# A nanobody against an SH3 domain from Agathobaculum desmolans

The surface this nanobody covers on its target, an SH3 domain-containing protein from Agathobaculum desmolans, combines short stretches of strand with loops bearing hydrophobic and acidic side chains. All structures and binding outcomes here are predictions from modeled complexes, not measurements.

Target sequence: MIQHYYPPAPPLTATVDTDGGAVPLRRTPDISAPVTAHAADGEALTVLNRSAGWLHVCSCGRDGYIPTDFIVLNY

Starting nanobody: QVQLQESGGGLVQAGGSLRLSCAASGRYSSNLDMGWYRQAPGKERELVATITFGGIINYADSVRGRFTIARDNAKNTVYLQMNSLNPEDTAVYYCNAIRYVGGGIFELDYWGQGTQVTVSS

Predicted starting complex, target first:
């Protein structure tokens, strides 16, 4: 068997960092886009990709875009 | 930091009335747009009524004519007068406040813990 066995890298995550306010997640990376969910202060989000000024994220089976202004990336 | 405290929920018979209150407190608790949402078991949270800081009001169609939202800006408190209640109004009612940040570009949403309203037939 020639399979290289690596532990998977942990997914990149982000933590919502506000003063207690929840941040709307939007369907597209646009402040006018429909809101699909809200992310609570302190919530851990899985980062799916980056788009200038926004992260595409998911949590609990929901996904959407969040402005990078409200997150801290977890390394 | 905005903290929201709901009160006024309870059990009421169909055709009855309740008045909900939500007091906002904390560092950024003035000048908020505020509103009421509700969530019945197994359903998604839905808008009931909103009132802007400037007094512009919106109602869900299902409550128009029966519910009245009002605010007392001196107390940072919003009220929901609920009349002609029917069993389909049974839900947890949540207070919501919206704070605009980043020069008004972004919204932050604040939610209370909810107050149960149960309408018996």
């Amino acid at each position: 068997m020639i399979q290289h066995y690596y532990p998977p890298a942990p997914p990149l995550t982000a933590t919502v960092d506000t003063d207690g306010g929840a941040v709307p997640l939007r369907r597209t990376p646009d402040i006018s886009a429909p809101v699909t969910a809200h992310a609570a202060d302190g919530e851990a989000l899985t980062v799916l990709n980056r788009s200038a000024g926004w992260l595409h994220v998911c949590s609990c089976g929901r996904d959407g875009y969040i402005p990078t202004d409200f997150i801290v990336l977890n390394y | 930091q905005v903290q929201l405290q709901e009160s006024g929920g309870g059990l009421v018979q169909a055709g009855g009335s309740l008045r909900l209150s939500c007091a906002a407190s904390g560092r950024y608790s003035s000048n908020l747009d505020m509103g009421w949402y509700r969530q019945a078991p197994g359903k998604e949270r839905e808008l009931v009524a909103t009132i802007t800081f400037g007094g512009i009001i919106n109602y869900a169609d299902s409550v128009r004519g029966r519910f009245t939202i009002a605010r007392d800006n001196a107390k940072n408190t919003v009220y929901l007068q609920m009349n002609s209640l029917n069993p389909e109004d049974t839900a947890v009612y949540y207070c919501n406040a919206i704070r605009y940040v980043g020069g008004g570009i972004f919204e932050l949403d604040y939610w209370g813990q909810g107050t149960q309203v149960t309408v018996s037939s």

Residues are numbered sequentially along each chain, without an antibody numbering scheme. The starting binder works mainly through CDR3. Its Phe106 packs against target Ile31, Pro67, Asp69 and Phe70, while its Arg99 and Tyr110 engage target Asp19. This design is the first running best.

## Round 1

F106K/E107Y/D109V is disfavored by the calculation. In the binder's CDR3, lysine replaces the well-packed Phe106 ring, tyrosine replaces a glutamate that grazes target Ala22, Pro24 and Arg26, and valine replaces an aspartate lying against target His38. The variant has no reliable pose, so its contacts cannot explain the loss. The starting design stays.

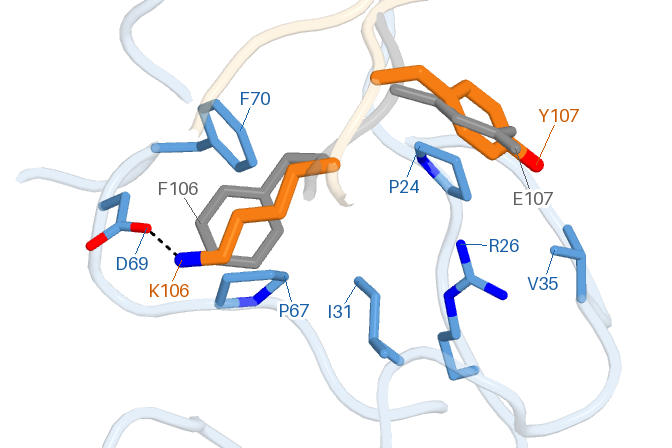
F106K and E107Y near target Pro24, Ile31, Asp69 and Phe70, with old side chains gray, new ones orange and target residues blue. In every panel, a dashed line is a polar contact in that particular model; the discussion ignores those that don't recur across predictions.

## Round 2

With V101A/F106L/E107G/L108P, computed binding goes down sharply. Binder Val101, Phe106 and Leu108 all touch target Phe70 in the running best, and all three become smaller. Thinner hydrophobic cover and a backbone constrained by proline are plausible causes, though the new pose is uncertain.

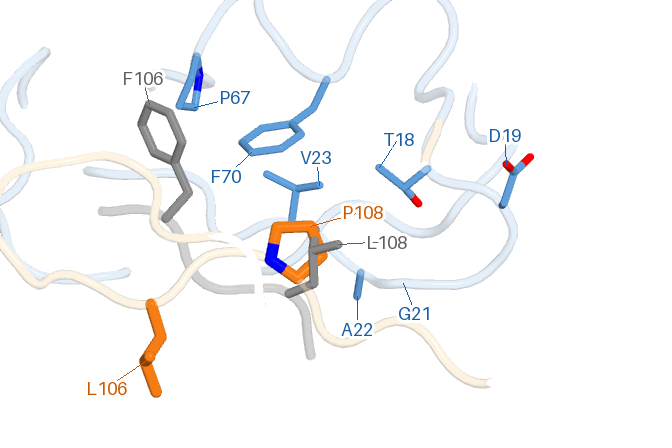
L108P and F106L beside target Thr18, Gly21, Pro67 and Phe70.

## Round 3

The calculation strongly disfavors I105K/F106M/L108Q/Y110K, and no dependable pose emerges. Glutamine puts a polar amide where binder Leu108 packs against target Thr18, Gly21 and Phe70. Lysine removes the Tyr110 ring that covers target Asp19 through Gly21. Either could matter, as could the two changes beside target Ile31.

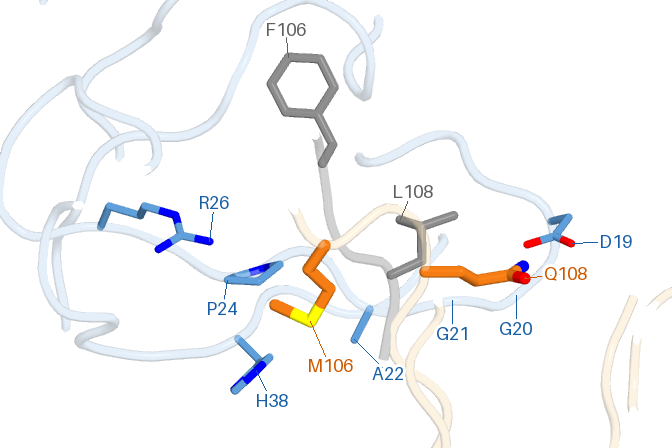
F106M and L108Q laid onto the earlier design's pose, with target Asp19, Gly21, Ala22 and Pro24.

## Round 4

V101A/F106E/Y110F also lowers computed binding greatly, leaving the pose unresolved. Glutamate at binder position 106 would face target Asp69, a likely repulsion. Phe110 lacks the hydroxyl with which tyrosine can hydrogen bond to target Asp19, and Ala101 offers target Phe70 less surface.

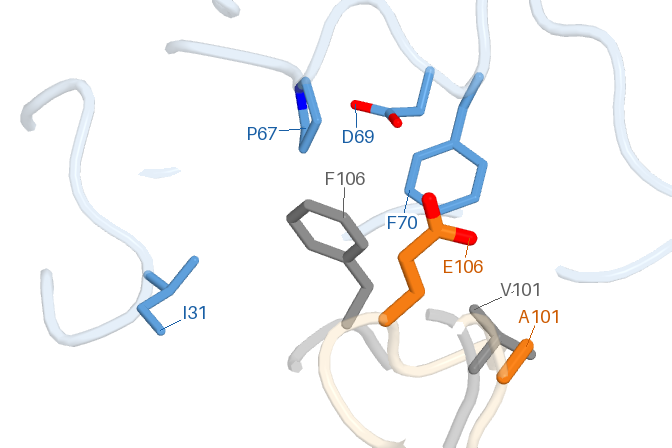
F106E and V101A laid onto the earlier design's pose, near target Ile31, Pro67, Asp69 and Phe70.

## Round 5

For F53I/I105G/F106L/D109P, computed binding falls steeply, with no trustworthy pose. Binder Phe53, in CDR2, has no steady target contact, whereas Ile105 and Phe106 both pack on target Ile31. Binder Asp109 forms a backbone hydrogen bond with target Ala22, a pairing that proline, rigid and lacking an amide hydrogen, may disrupt.

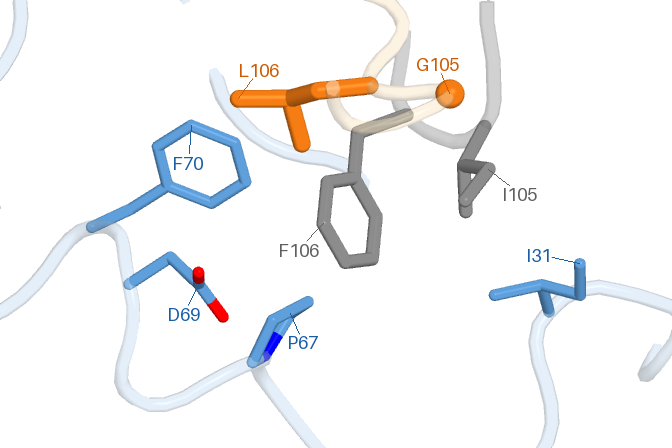
F106L and I105G laid onto the earlier design's pose, beside target Ile31, Pro67, Asp69 and Phe70.

## Round 6

R99L/E107Y/L108V is heavily disfavored by the calculation. Leucine cannot reproduce the salt bridge from binder Arg99 to target Asp19, and valine has less reach than Leu108 toward target Phe70. Without a settled pose, neither these effects nor that of Tyr107 can be separated.

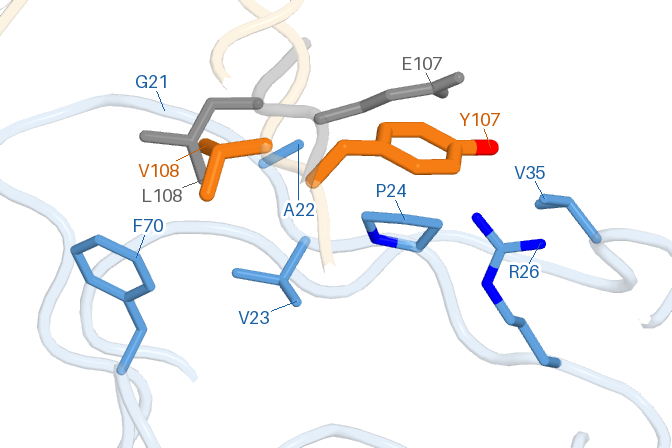
L108V and E107Y near target Gly21, Pro24, Arg26 and Phe70.

## Round 7

F106I/E107T/D109R sends computed binding far down. Binder positions 106 and 107 become beta-branched, which may restrict the loop, and a long cation replaces Asp109 beside target His38. These remain guesses, since the model cannot place the variant reliably.

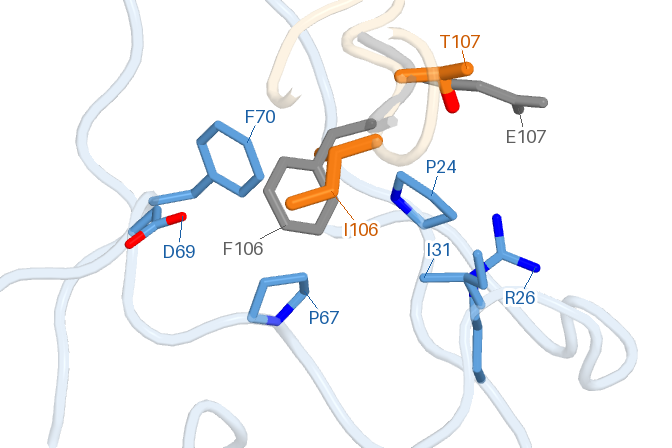
F106I and E107T near target Pro24, Arg26, Ile31 and Phe70.

## Round 8

Computed binding goes down with R99N/I105L. Leucine preserves the hydrophobic character of binder position 105, next to target Ile31, but neutral asparagine cannot form a salt bridge with target Asp19. The lost charge is the likelier cause, although the pose is uncertain.

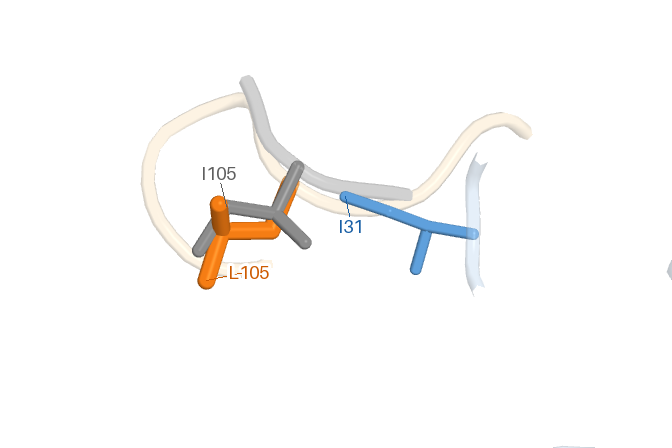
I105L beside target Ile31.

## Round 9

R99M/L108V is strongly disfavored and yields no convincing pose. Methionine retains much of binder Arg99's length without its charge, and valine again shortens Leu108. The result resembles round 6, suggesting that the Asp19 salt bridge, the leucine's packing, or both support the complex.

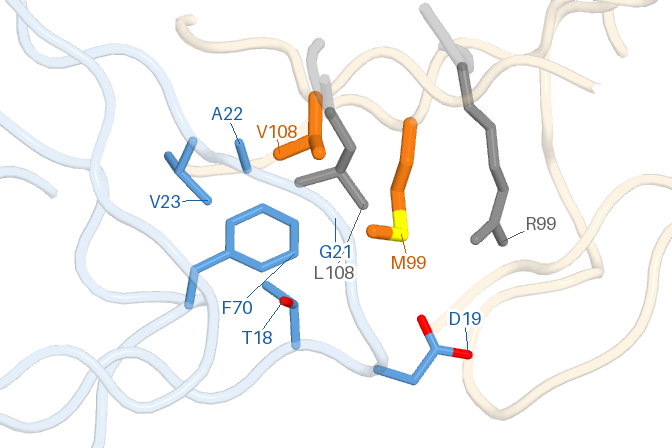
L108V and R99M near target Thr18, Asp19, Gly21 and Phe70.

## Round 10

I105G/F106K/E107Y/D109V is favored by the calculation and becomes the running best. Binder Lys106 keeps all of phenylalanine's packing partners and adds a salt bridge to target Asp69, combining a hydrocarbon stem with a charged tip. Tyr107 packs on target Pro24. Val109 retains the backbone bond to target Ala22 but leaves His38, and binder Gln1 loses its hydrogen bond to target Asp19.

Only I105G distinguishes this variant from round 1, so glycine makes the difference in this setting. It merely brushes target Ile31, and its flexibility may let the neighboring residues settle. It does not rescue the different combination in round 5.

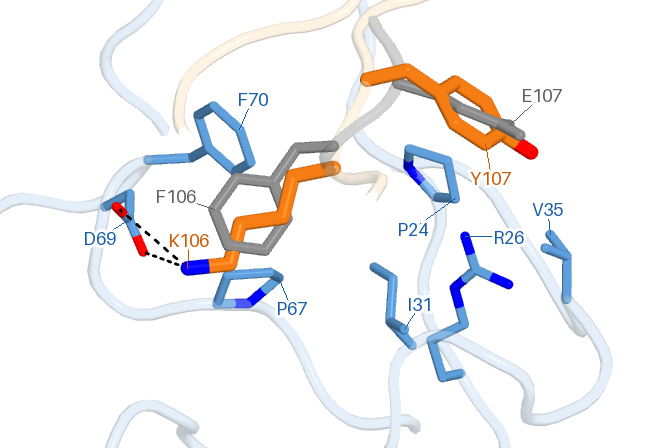
F106K and E107Y near target Pro24, Ile31, Pro67, Asp69 and Phe70.

## Round 11

Y28A/G105A/Y107Q lowers computed binding. Binder Ala28, in CDR1, loses a faint contact with target Asp19, while Ala105 still grazes target Ile31 and Gln107 still packs on Pro24. The binder regains its Gln1 hydrogen bond and adds Val109 packing on Pro24, but Leu108 loses a contact with target Val23. This mixed exchange suggests a small loop shift, and the round 10 design stays.

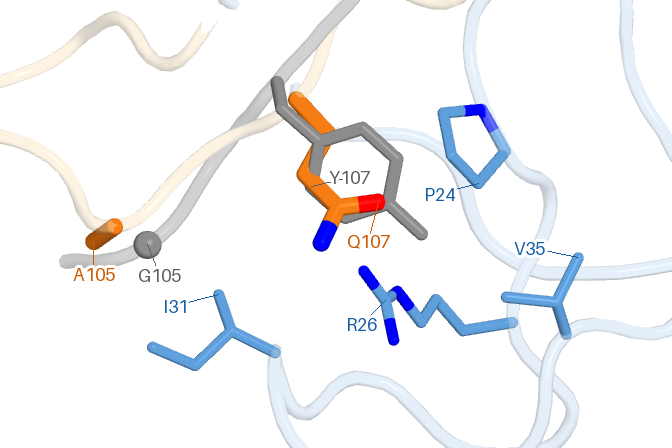
Y107Q and G105A near target Pro24, Arg26, Ile31 and Val35.

## Round 12

The calculation disfavors R27D/G104T/K106R/Y107V. Binder Arg106 keeps the salt bridge to target Asp69 but no longer packs on Ile31, and Leu108 again leaves target Val23. Asp27 gives up a slight contact with target Asp19, while Thr104 and Val107 keep their predecessors' partners. The lost packing may explain the decline.

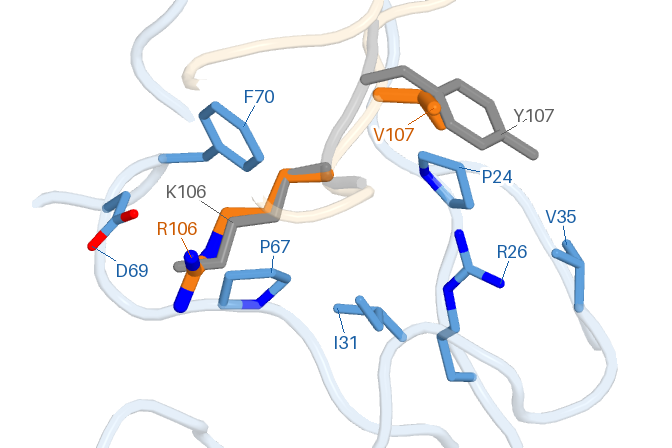
K106R and Y107V near target Pro24, Ile31, Asp69 and Phe70.

## Round 13

Computed binding goes up with Y28D/Y100H, and both mutations are carried forward. The contacts do not explain this. Binder Asp28 brings a like charge close to target Asp19, normally a penalty, and position 100 has no steady target contact before or after.

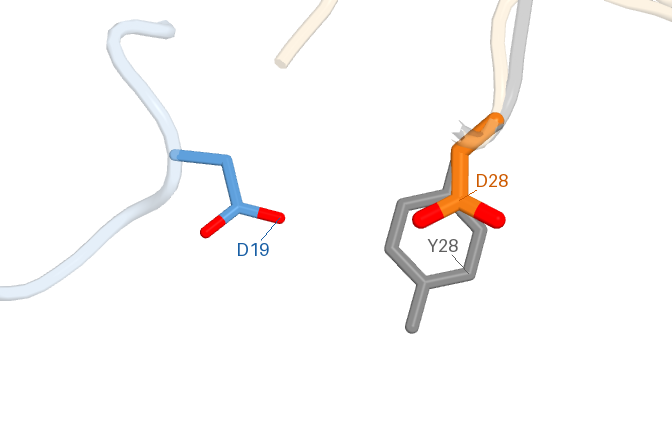
Y28D beside target Asp19.

## Round 14

G54D/G55D/G103D is strongly favored and becomes the running best. None of these binder positions, two in CDR2 and one in CDR3, touches the target steadily as glycine or aspartate. Elsewhere, binder Val2 gains a backbone hydrogen bond with target Asp19, Arg27 forms a salt bridge to it, and the unfavorable approach of Asp28 disappears. The aspartates may act indirectly through loop shape or charge, but none can be credited alone.

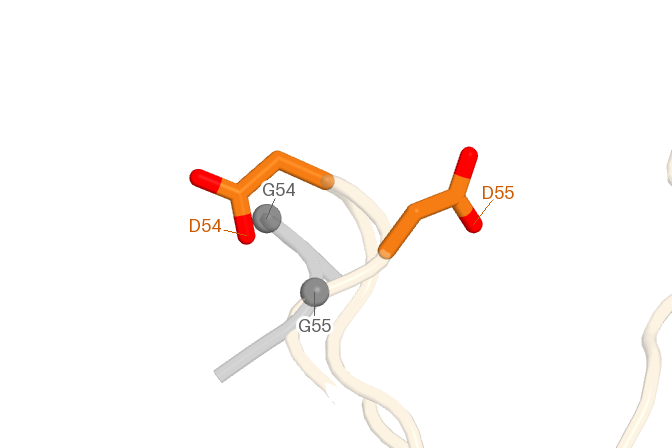
G54D and G55D, with no target residue close enough to be drawn.

## Round 15

With K106N/Y107R/L108I, computed binding drops sharply and the pose becomes unreliable. Binder Asn106 is short and neutral, unable to form the salt bridge with target Asp69. Arg107 would bring positive charge near target Arg26, and Ile108 reshapes a side chain fitted against target Thr18, Gly21, Val23 and Phe70. Any of these could contribute.

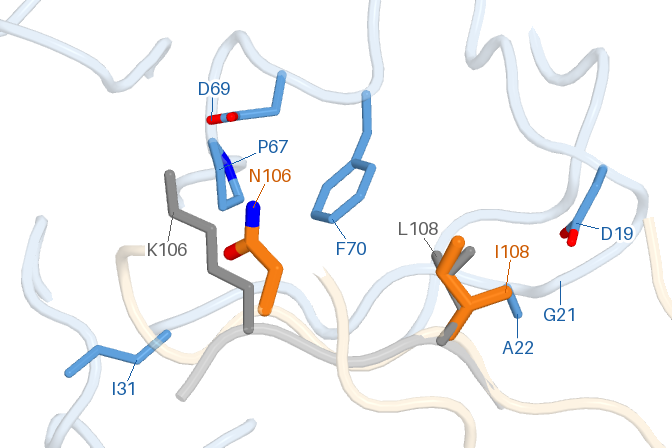
L108I and K106N laid onto the earlier design's pose, near target Gly21, Ile31, Asp69 and Phe70.

## Round 16

R27T/G104A/G105V/V109A is strongly disfavored by the calculation, with no secure pose. Threonine removes the salt bridge from binder Arg27 to target Asp19, and replacing both glycines may stiffen the loop beside target Ile31. Ala109 could in principle keep the backbone bond to target Ala22.

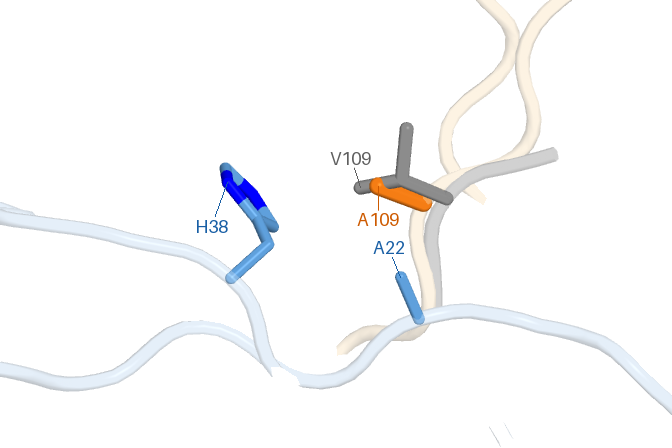
V109A beside target Ala22 and His38.

## What this target wants

The round 14 design is the best overall, with a confidently modeled interface and much better predicted binding than the start. It carries Y28D/G54D/G55D/Y100H/G103D/I105G/F106K/E107Y/D109V.

Final nanobody: QVQLQESGGGLVQAGGSLRLSCAASGRDSSNLDMGWYRQAPGKERELVATITFDDIINYADSVRGRFTIARDNAKNTVYLQMNSLNPEDTAVYYCNAIRHVGDGGKYLVYWGQGTQVTVSS

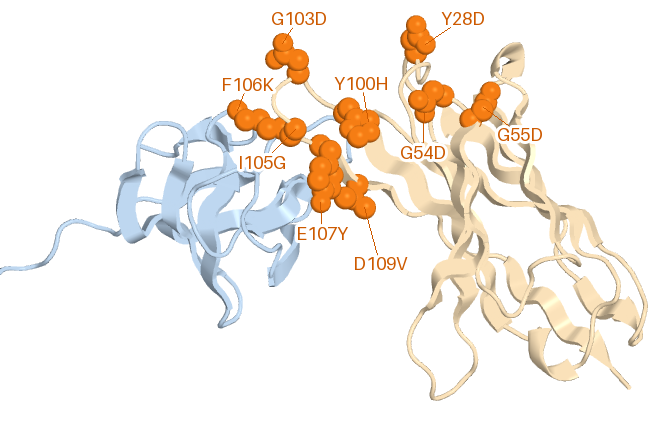
The whole final complex, with the target pale blue, the binder pale orange and side chains that differ from the start as orange spheres.

The predictions favor surrounding target Asp19 with partners: arginines at binder positions 27 and 99, tyrosine at 110, and the backbone of Val2. They favor hydrophobic cover for target Phe70 from binder Val101 and Leu108. At binder position 106, they favor a lysine that packs along its stem and reaches target Asp69, accompanied by glycine at 105. Binder Tyr107 rests on target Pro24, and position 109 needs a backbone able to pair with target Ala22. The aspartates at binder positions 54, 55 and 103 are favored as a group, despite making no steady contact.

The calculations argue against removing the charge of binder Arg99, replacing Leu108 or Tyr110, placing an acid opposite target Asp69, or putting proline at binder position 108 or 109. Each of these is tested only alongside other mutations, so these cautions are inferences about combinations.